# Designing a Minibinder for Yeast TEP1

The target is the tensin-type phosphatase domain of TEP1, a probable phosphatidylinositol 3,4,5-trisphosphate 3-phosphatase from Saccharomyces cerevisiae.

Target sequence: KTKNDIGLRLDISYILVNLIVCSYPVNTYPKLLYRNSLDDLILFLTVYHGKGNFRIFNFRGEKEDSDYKDNDLIGIAAKFESKDFEIQELRSTLINDGKIPISPIDLETRTLVEEETNNVICERIGWLDHFPPPFELLEEIVDGIENYLSVSKNRVAVLHCRMGKGRSGMITVAYLMKYLQCPLGEARLIFMQARFKYGMTNGVTIPSQLRYLRYHEFFITHE

Starting minibinder, 94 residues: GDYEKEEKMHDFRDIAAEKVDKLMKKKGLTPKQRKKGFLRLIAIMDDFLKKGILDVKLLFKVMKKEMKDYMKGYGAKEETEKIFDETLEKVLNN

Predicted starting complex, target first:
Amino acid sequence: KTKNDIGLRLDISYILVNLIVCSYPVNTYPKLLYRNSLDDLILFLTVYHGKGNFRIFNFRGEKEDSDYKDNDLIGIAAKFESKDFEIQELRSTLINDGKIPISPIDLETRTLVEEETNNVICERIGWLDHFPPPFELLEEIVDGIENYLSVSKNRVAVLHCRMGKGRSGMITVAYLMKYLQCPLGEARLIFMQARFKYGMTNGVTIPSQLRYLRYHEFFITHE
Amino acid sequence: GDYEKEEKMHDFRDIAAEKVDKLMKKKGLTPKQRKKGFLRLIAIMDDFLKKGILDVKLLFKVMKKEMKDYMKGYGAKEETEKIFDETLEKVLNN
Repeated sequence: KTKNDIGLRLDISYILVNLIVCSYPVNTYPKLLYRNSLDDLILFLTVYHGKGNFRIFNFRGEKEDSDYKDNDLIGIAAKFESKDFEIQELRSTLINDGKIPISPIDLETRTLVEEETNNVICERIGWLDHFPPPFELLEEIVDGIENYLSVSKNRVAVLHCRMGKGRSGMITVAYLMKYLQCPLGEARLIFMQARFKYGMTNGVTIPSQLRYLRYHEFFITHE
Repeated sequence: GDYEKEEKMHDFRDIAAEKVDKLMKKKGLTPKQRKKGFLRLIAIMDDFLKKGILDVKLLFKVMKKEMKDYMKGYGAKEETEKIFDETLEKVLNN
């Protein structure tokens, strides 16, 4: 984890300006001492990207007693709604310091979106660790990420599994292949360089995940 | 590969931390005393990751020694050793 401009320590990596991969967040002690805080992650996303401009894609299929719930997210959203003035002041400071870019177009365009049906904070699309998802699900996830992101340049997708390296890496690579038209090898390298520390690993390495990425390659290049 | 080795280190820390937290509460350690003990383990894990040392058996040895030394003052040296030994066995047998 590294400290950001607002003093939060998070294990997150920007793969693209609008695509974030992180380790799974927690809201229980003692894991709060060393894993990503769910509160801190939502605060970071709210400050840096704005309320309503982020969606979490949760790929954990294994269920643990300590996993966060939808009610936890609802409670955190309500807490930050009550602190909106403080958050907007902090955001303004970061904008003035050049830490958050502003698009002039985006200042005008968001008045027509229905809030409740469009404000899904987290999609739970989990499968077992060390396995690929069913192939149809892989394509649905990748397309779902693009569908969310394509609505606004301000939107960010946040992908996590357990460590933000295996399952999240597979989905990241598949997305880069389909929507940025990166060859498999380049997409793996982009993810590795963004998410892994120097000299530690070779990125997506699980054979069945790589095999499904080859199927994905065939699917997107043949009609 | 390397992320599987790192994953075992995270698993070891998670399981050990939960069991040690329960032991600290049973022994009456204050929240400040419990946090002080955990900060030592967190520092060890961070150092291993910074140096690229992805060896759960070595992590186990270093963390066990540090936490045994800390818990000795609370009469829990042997219980701490048991927690770490059982946790390593569980992680290696997964």

The site on the target combines a largely hydrophobic patch (Y29, P30, L33, Y34), basic residues (K31, R35, R162, K165), and neighbors including D129, H130, M163, G166, M200 and T201.

All structures and binding effects here are computed, not measured. Each trial mutates the current lead, the best binder so far.

## 1. Positions 13 and 38

The binder mutations are R to L at position 13 and F to L at position 38. R13 rests on target Y34 near R35, while F38 touches target Y29, P30 and L33.

Affinity is estimated to be far higher, and the variant becomes the current lead. L13 keeps target Y34, L38 keeps target Y29 and L33, and binder H10 gains a hydrogen bond to target R35. Relieving repulsion between the arginines probably helps, although neither mutation is tested alone.

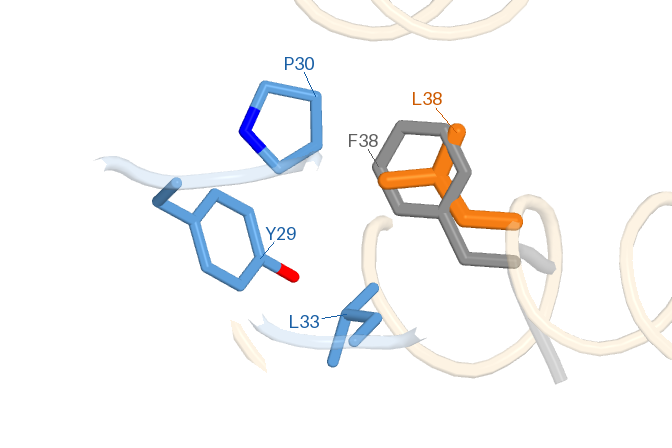
F to L at position 38, with the old side chain gray, the new one orange, and target Y29, P30 and L33 blue. Throughout, dashed lines are the polar contacts of just the one model drawn; some don't hold up in repeat predictions, and the text doesn't count them.

## 2. Positions 2 and 11

This trial pairs D to F at position 2 with D to A at position 11. D2 touches target M200, and D11 forms a salt bridge with target R162.

The predicted outcome is a loss of binding. F2 moves to target N202, and A11 still touches target R162. Alanine cannot pair with that charge, a plausible cost.

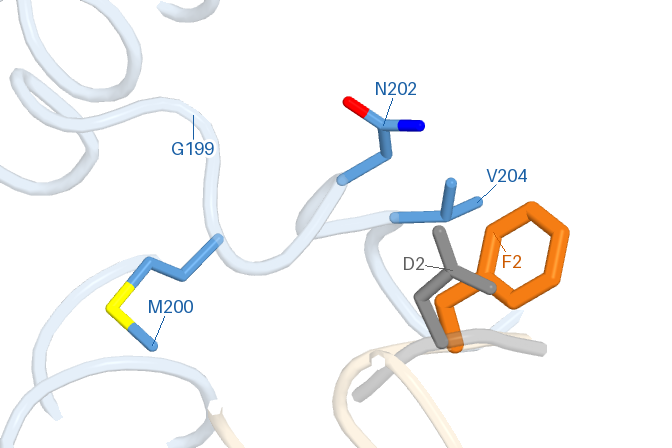
D to F at position 2, near target M200 and N202.

## 3. Positions 3 and 10

Next come Y to D at position 3 and H to W at position 10. Y3 lies against target K165 and G166; H10 hydrogen-bonds to target R35 and touches M163.

Modelling leaves interface strength about unchanged, so the current lead stays. D3 forms a salt bridge with target K165, while W10 keeps target M163 but loses R35. The mutations may each be neutral, or may cancel.

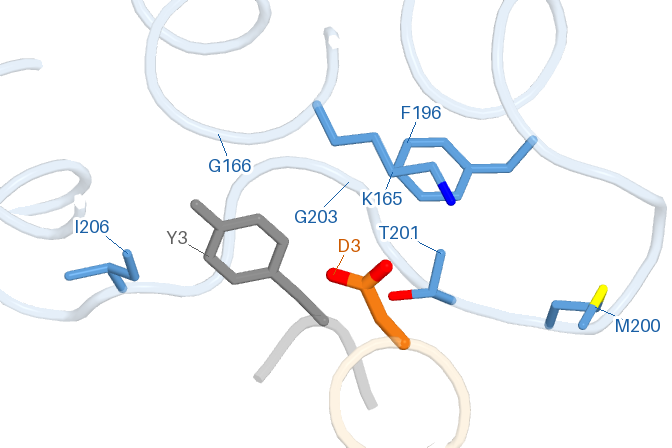
Y to D at position 3, near target K165, G166 and T201.

## 4. Positions 10 and 38

The mutations are H to Y at position 10 and L to W at position 38. H10 contacts target R35 and M163, and L38 contacts target Y29 and L33.

The variant is predicted to bind less strongly than the current lead. Y10 adds target Y34 but lacks the hydrogen bond to R35, and W38 adds target P30. Extra contact need not mean better fit: tryptophan may be too bulky at position 38.

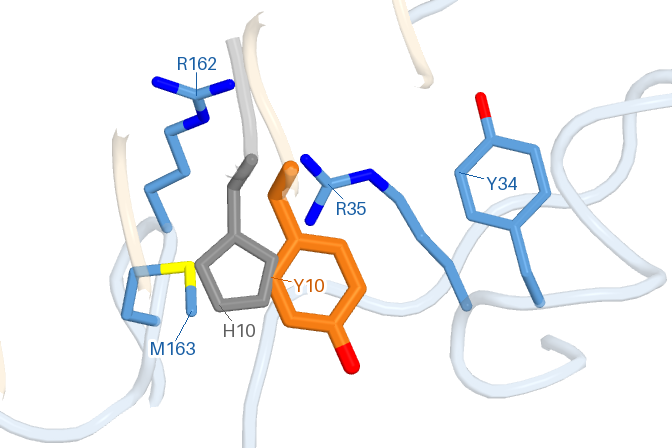
H to Y at position 10, near target Y34, R35 and M163.

## 5. Positions 13 and 21

Here L to W at position 13 accompanies D to Q at position 21. The old residues touch target Y34 and Y29, respectively.

Estimated affinity falls far below that of the current lead. No reliable bound arrangement emerges, so contacts cannot explain the drop.

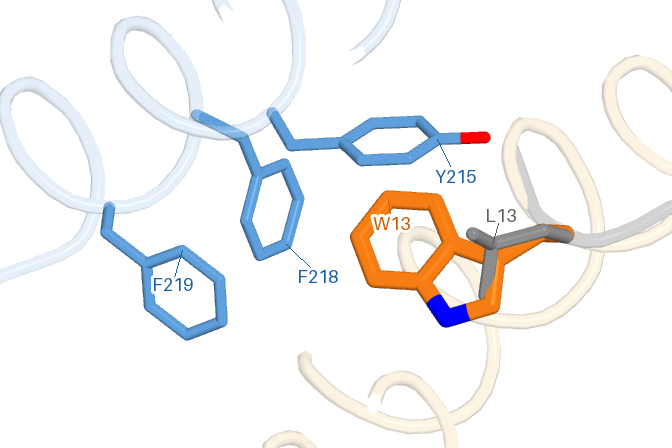
L to W at position 13, with the old binder overlaid on the new pose, near target Y215, F218 and F219.

## 6. Positions 3 and 38

This trial combines Y to L at position 3 with L to W at position 38. Y3 meets target K165 and G166; L38 meets target Y29 and L33.

The computed outcome is a large loss of binding. The binder's placement is uncertain, leaving the cause open, though both variants carrying W38 fare poorly.

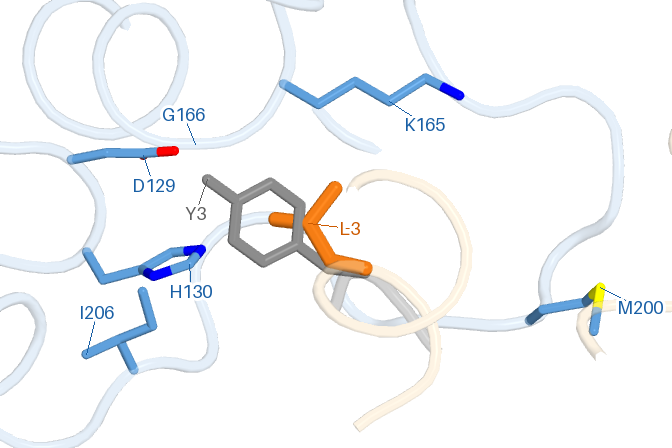
Y to L at position 3, near target H130, K165 and G166.

## 7. Positions 10 and 35

The mutations are H to W at position 10 and K to E at position 35. H10 contacts target R35 and M163, while binder K35 touches target L33.

Modelling says the pair strengthens the interface, and this variant becomes the current lead. W10 spans target Y34 and M163, E35 keeps target L33, and binder Y3 and E6 also reach target M163. The broad indole ring may link the two hydrophobic surfaces, while glutamate may suit the basic surroundings.

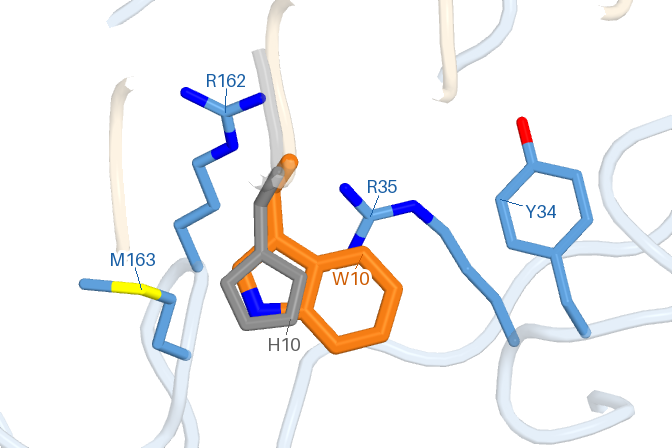
H to W at position 10, near target Y34, R35 and M163.

## 8. Positions 18 and 50

Next are E to D at position 18 and K to E at position 50. E18 only grazes target P30, and K50 has no lasting contact.

The variant is predicted to bind slightly more strongly and becomes the current lead. The contacts are unchanged and do not explain this, though added negative charge might help at a distance.

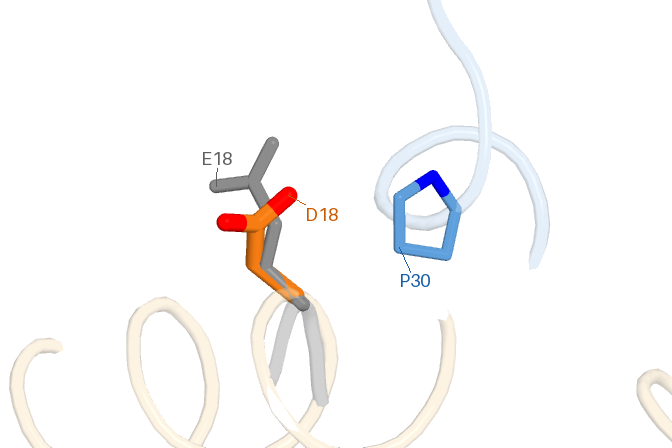
E to D at position 18, near target P30.

## 9. Positions 2 and 3

This trial makes D to T at position 2 and Y to S at position 3. In the current lead, D2 touches target T201, while Y3 hydrogen-bonds to target D129 amid H130, M163, K165 and G166.

Affinity is estimated to be lower. T2 hydrogen-bonds to the backbone of target M200, but S3 makes only glancing contact. Serine is probably too short to replace the ring.

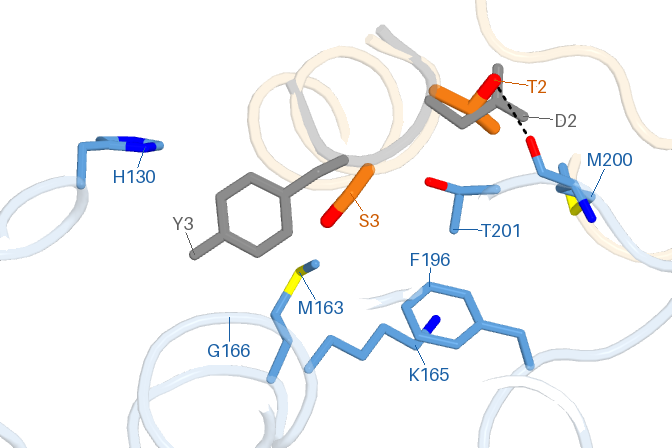
Y to S at position 3 and D to T at position 2, near target M163, K165 and M200.

## 10. Positions 3 and 17

Y to D at position 3 now accompanies A to L at position 17. Y3 reaches target D129, H130, M163, K165 and G166; A17 touches target Y34.

The expected outcome is a loss of binding. L17 keeps target Y34, but D3 merely brushes the surface. Lost aromatic packing or crowding at position 17 could be responsible.

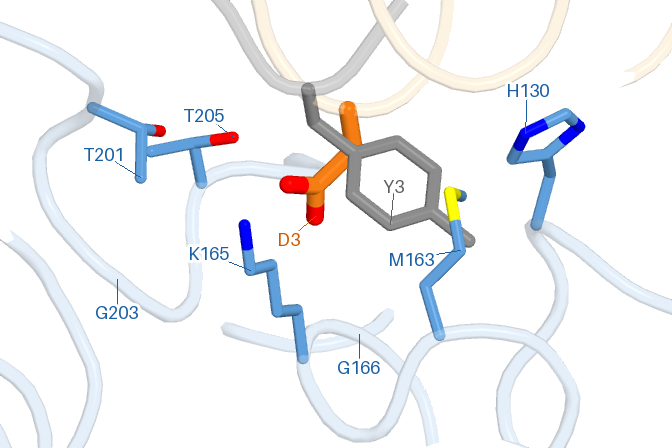
Y to D at position 3, near target H130, M163 and K165.

## 11. Positions 6 and 18

The mutations are E to L at position 6 and D to L at position 18. E6 forms a salt bridge with target K165 and touches M163; D18 skims target P30.

Modelling says the pair greatly weakens the interface. Both leucines keep the same neighbors, but the salt bridge disappears, as does binder Y3's hydrogen bond to target D129. Removing two acids near a basic site is a likely cause.

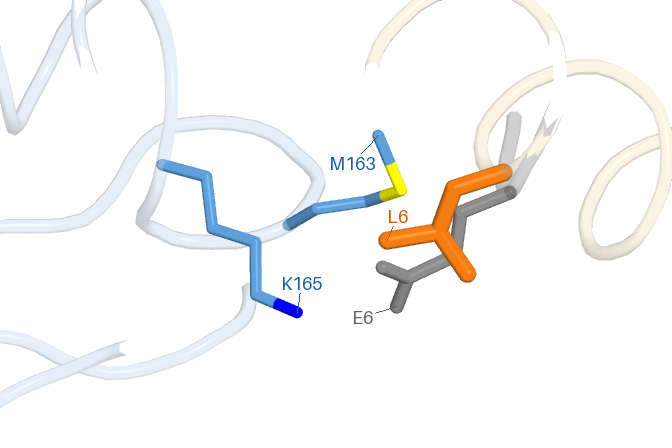
E to L at position 6, near target M163 and K165.

## 12. Positions 7 and 10

Here E to R at position 7 joins W to F at position 10. E7 hydrogen-bonds to target H130 and touches M163, close to acidic D129. W10 covers target Y34, R35 and M163.

The variant is predicted to bind less strongly. R7 keeps the hydrogen bond but loses target M163, and F10 misses target Y34. Reduced packing may outweigh any relief of charge repulsion.

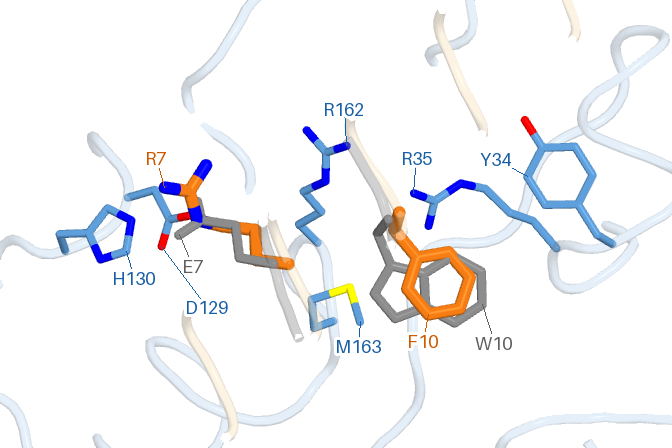
W to F at position 10 and E to R at position 7, near target Y34, D129, H130 and M163.

## 13. Positions 10 and 13

This trial pairs W to E at position 10 with L to K at position 13. Both old residues touch target Y34, and W10 also meets target R35 and M163.

Affinity is estimated to be far lower. E10 gains a salt bridge with target R35 but loses Y34, while K13 puts positive charge beside that same arginine. Renewed repulsion and the missing ring probably both contribute.

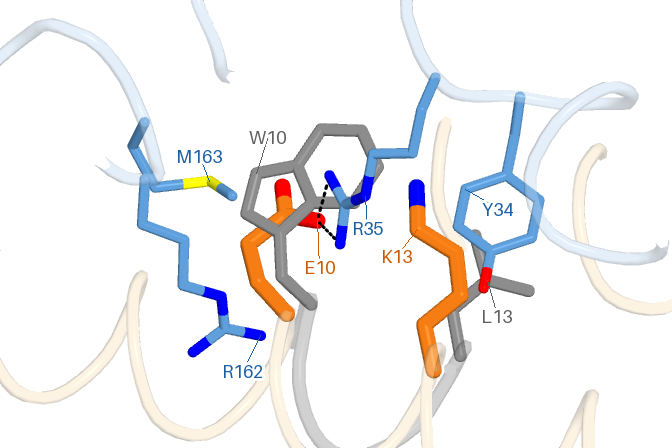
W to E at position 10 and L to K at position 13, near target Y34, R35 and R162.

## 14. Positions 6 and 38

The mutations are E to S at position 6 and L to V at position 38. E6 pairs with target K165 and touches M163; L38 rests on target Y29 and L33.

The computed outcome is a loss of binding. S6 has no stable partner, and V38 trades target Y29 for P30. As in trial 11, the missing salt bridge may matter, and binder Y3 again loses target D129.

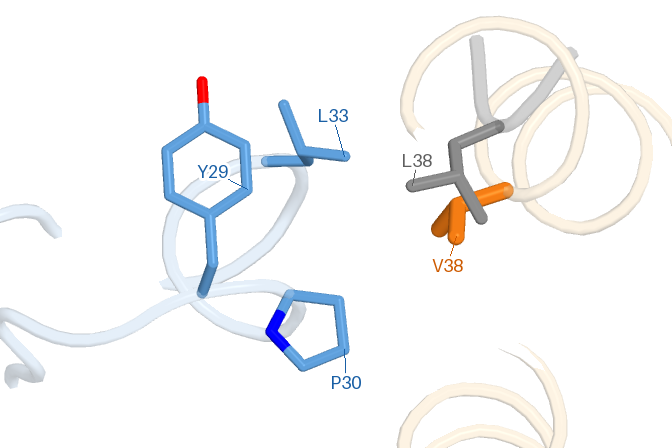
L to V at position 38, near target Y29, P30 and L33.

## 15. Positions 17 and 35

Next come A to L at position 17 and E to K at position 35. The old residues touch target Y34 and L33, respectively.

Modelling says the pair weakens the interface. Both contacts persist, so they offer little explanation. A preference for acid at binder position 35 would fit trial 7, and a penalty for L17 would fit trial 10.

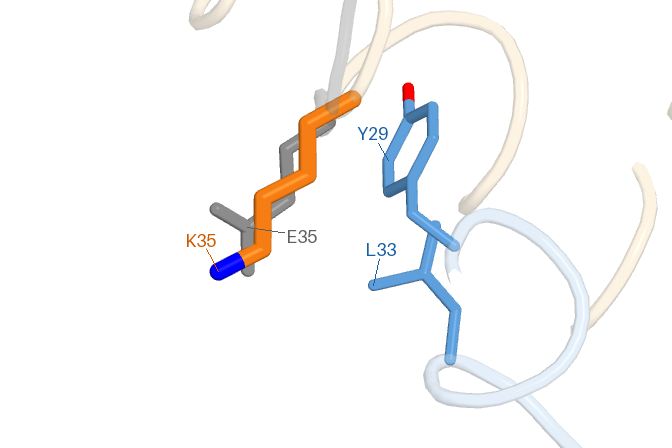
E to K at position 35, near target Y29 and L33.

## 16. Positions 10 and 14

This trial combines W to L at position 10 with D to M at position 14. W10 covers target Y34, R35 and M163. D14 forms salt bridges with target R35 and R162, hydrogen-bonds to Y34 and touches K31.

The variant is predicted to bind far less strongly. It adopts a different pose, with both new residues against target Y215. This suggests that the old pair helps anchor the binder at its site.

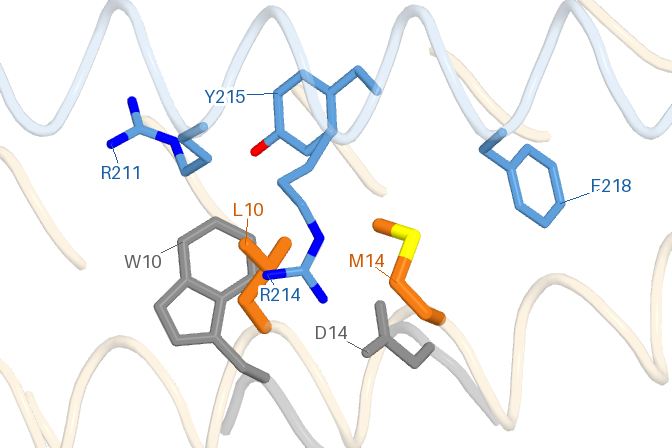
D to M at position 14 and W to L at position 10, with the old binder overlaid on the new pose, near target R211, R214, Y215 and F218.

## 17. Positions 11 and 68

The mutations are D to E at position 11 and K to I at position 68. D11 forms a salt bridge with target R162; K68 has no consistent target partner.

Affinity is estimated to be lower. E11 touches target R162 without the bridge, and I68 stays out of the interface. Side-chain length may matter for the charge pair, though an indirect effect of I68 is possible.

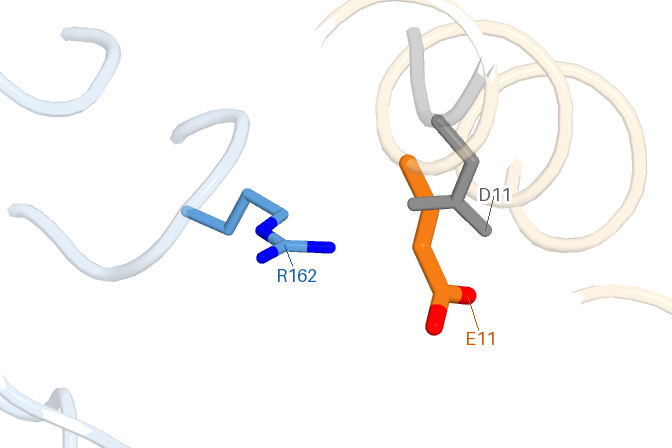
D to E at position 11, near target R162.

## 18. Positions 38 and 42

Here L to M at position 38 joins I to V at position 42. L38 touches target Y29 and L33, and I42 touches target L33 and Y34.

The predicted outcome is no real change in binding, and the current lead stays. M38 meets target P30 and L33, while V42 keeps both partners. This patch appears to tolerate modest hydrophobic exchanges.

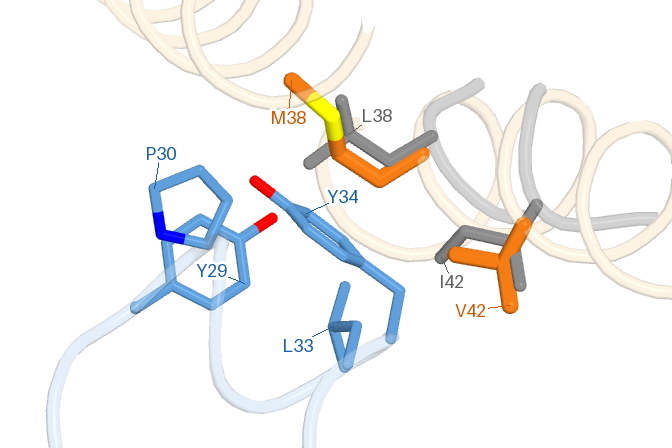
L to M at position 38 and I to V at position 42, near target Y29, P30, L33 and Y34.

## 19. Positions 6 and 13

This trial pairs E to L at position 6 with L to W at position 13. E6 contacts target K165 and M163, and L13 lies on target Y34.

Modelling says the interface is greatly weakened. There is no dependable pose to interpret, but each mutation also accompanies a large predicted loss earlier, in trials 11 and 5.

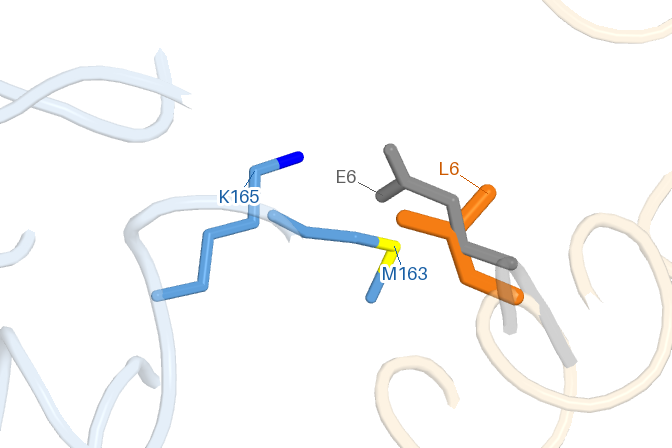
E to L at position 6, near target M163 and K165.

## What this target wants

The best design comes from trial 8 and carries the mutations of trials 1, 7 and 8. It is predicted to bind far better than the start, with a confidently modelled interface.

Final sequence: GDYEKEEKMWDFLDIAADKVDKLMKKKGLTPKQREKGLLRLIAIMDDFLEKGILDVKLLFKVMKKEMKDYMKGYGAKEETEKIFDETLEKVLNN

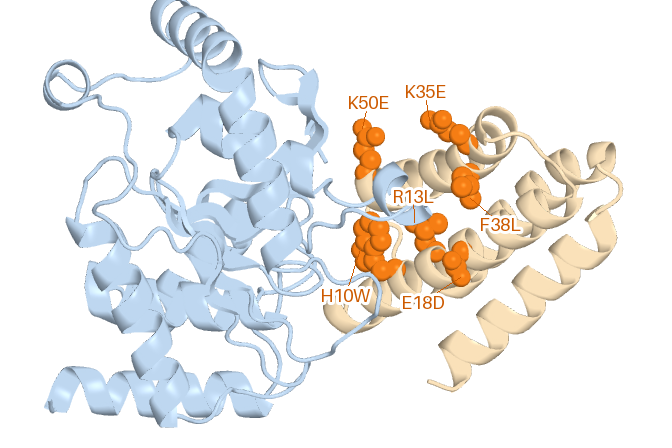
The final complex, with the target pale blue, the binder pale orange, and side chains that differ from the start as orange spheres.

The binder's first helix carries most of the interface. There the predictions favor tyrosine at position 3, reaching target D129 and M163, and tryptophan at position 10, spanning target Y34 and M163. They also favor well-placed acids: binder E6 for target K165, D11 for target R162, and D14 for target R35 and R162.

Against the hydrophobic patch, they favor leucine at binder position 13, alanine at 17, and moderately sized nonpolar residues at 38 and 42. Glutamate at 35 may help, as may, slightly, the combination of D18 and E50.

The predictions argue against positive charge at binder position 13, tryptophan at 13 or 38, smaller side chains at 3 or 10, and removal of the salt-bridging acids. Because every trial changes two residues, each single-position preference remains an inference.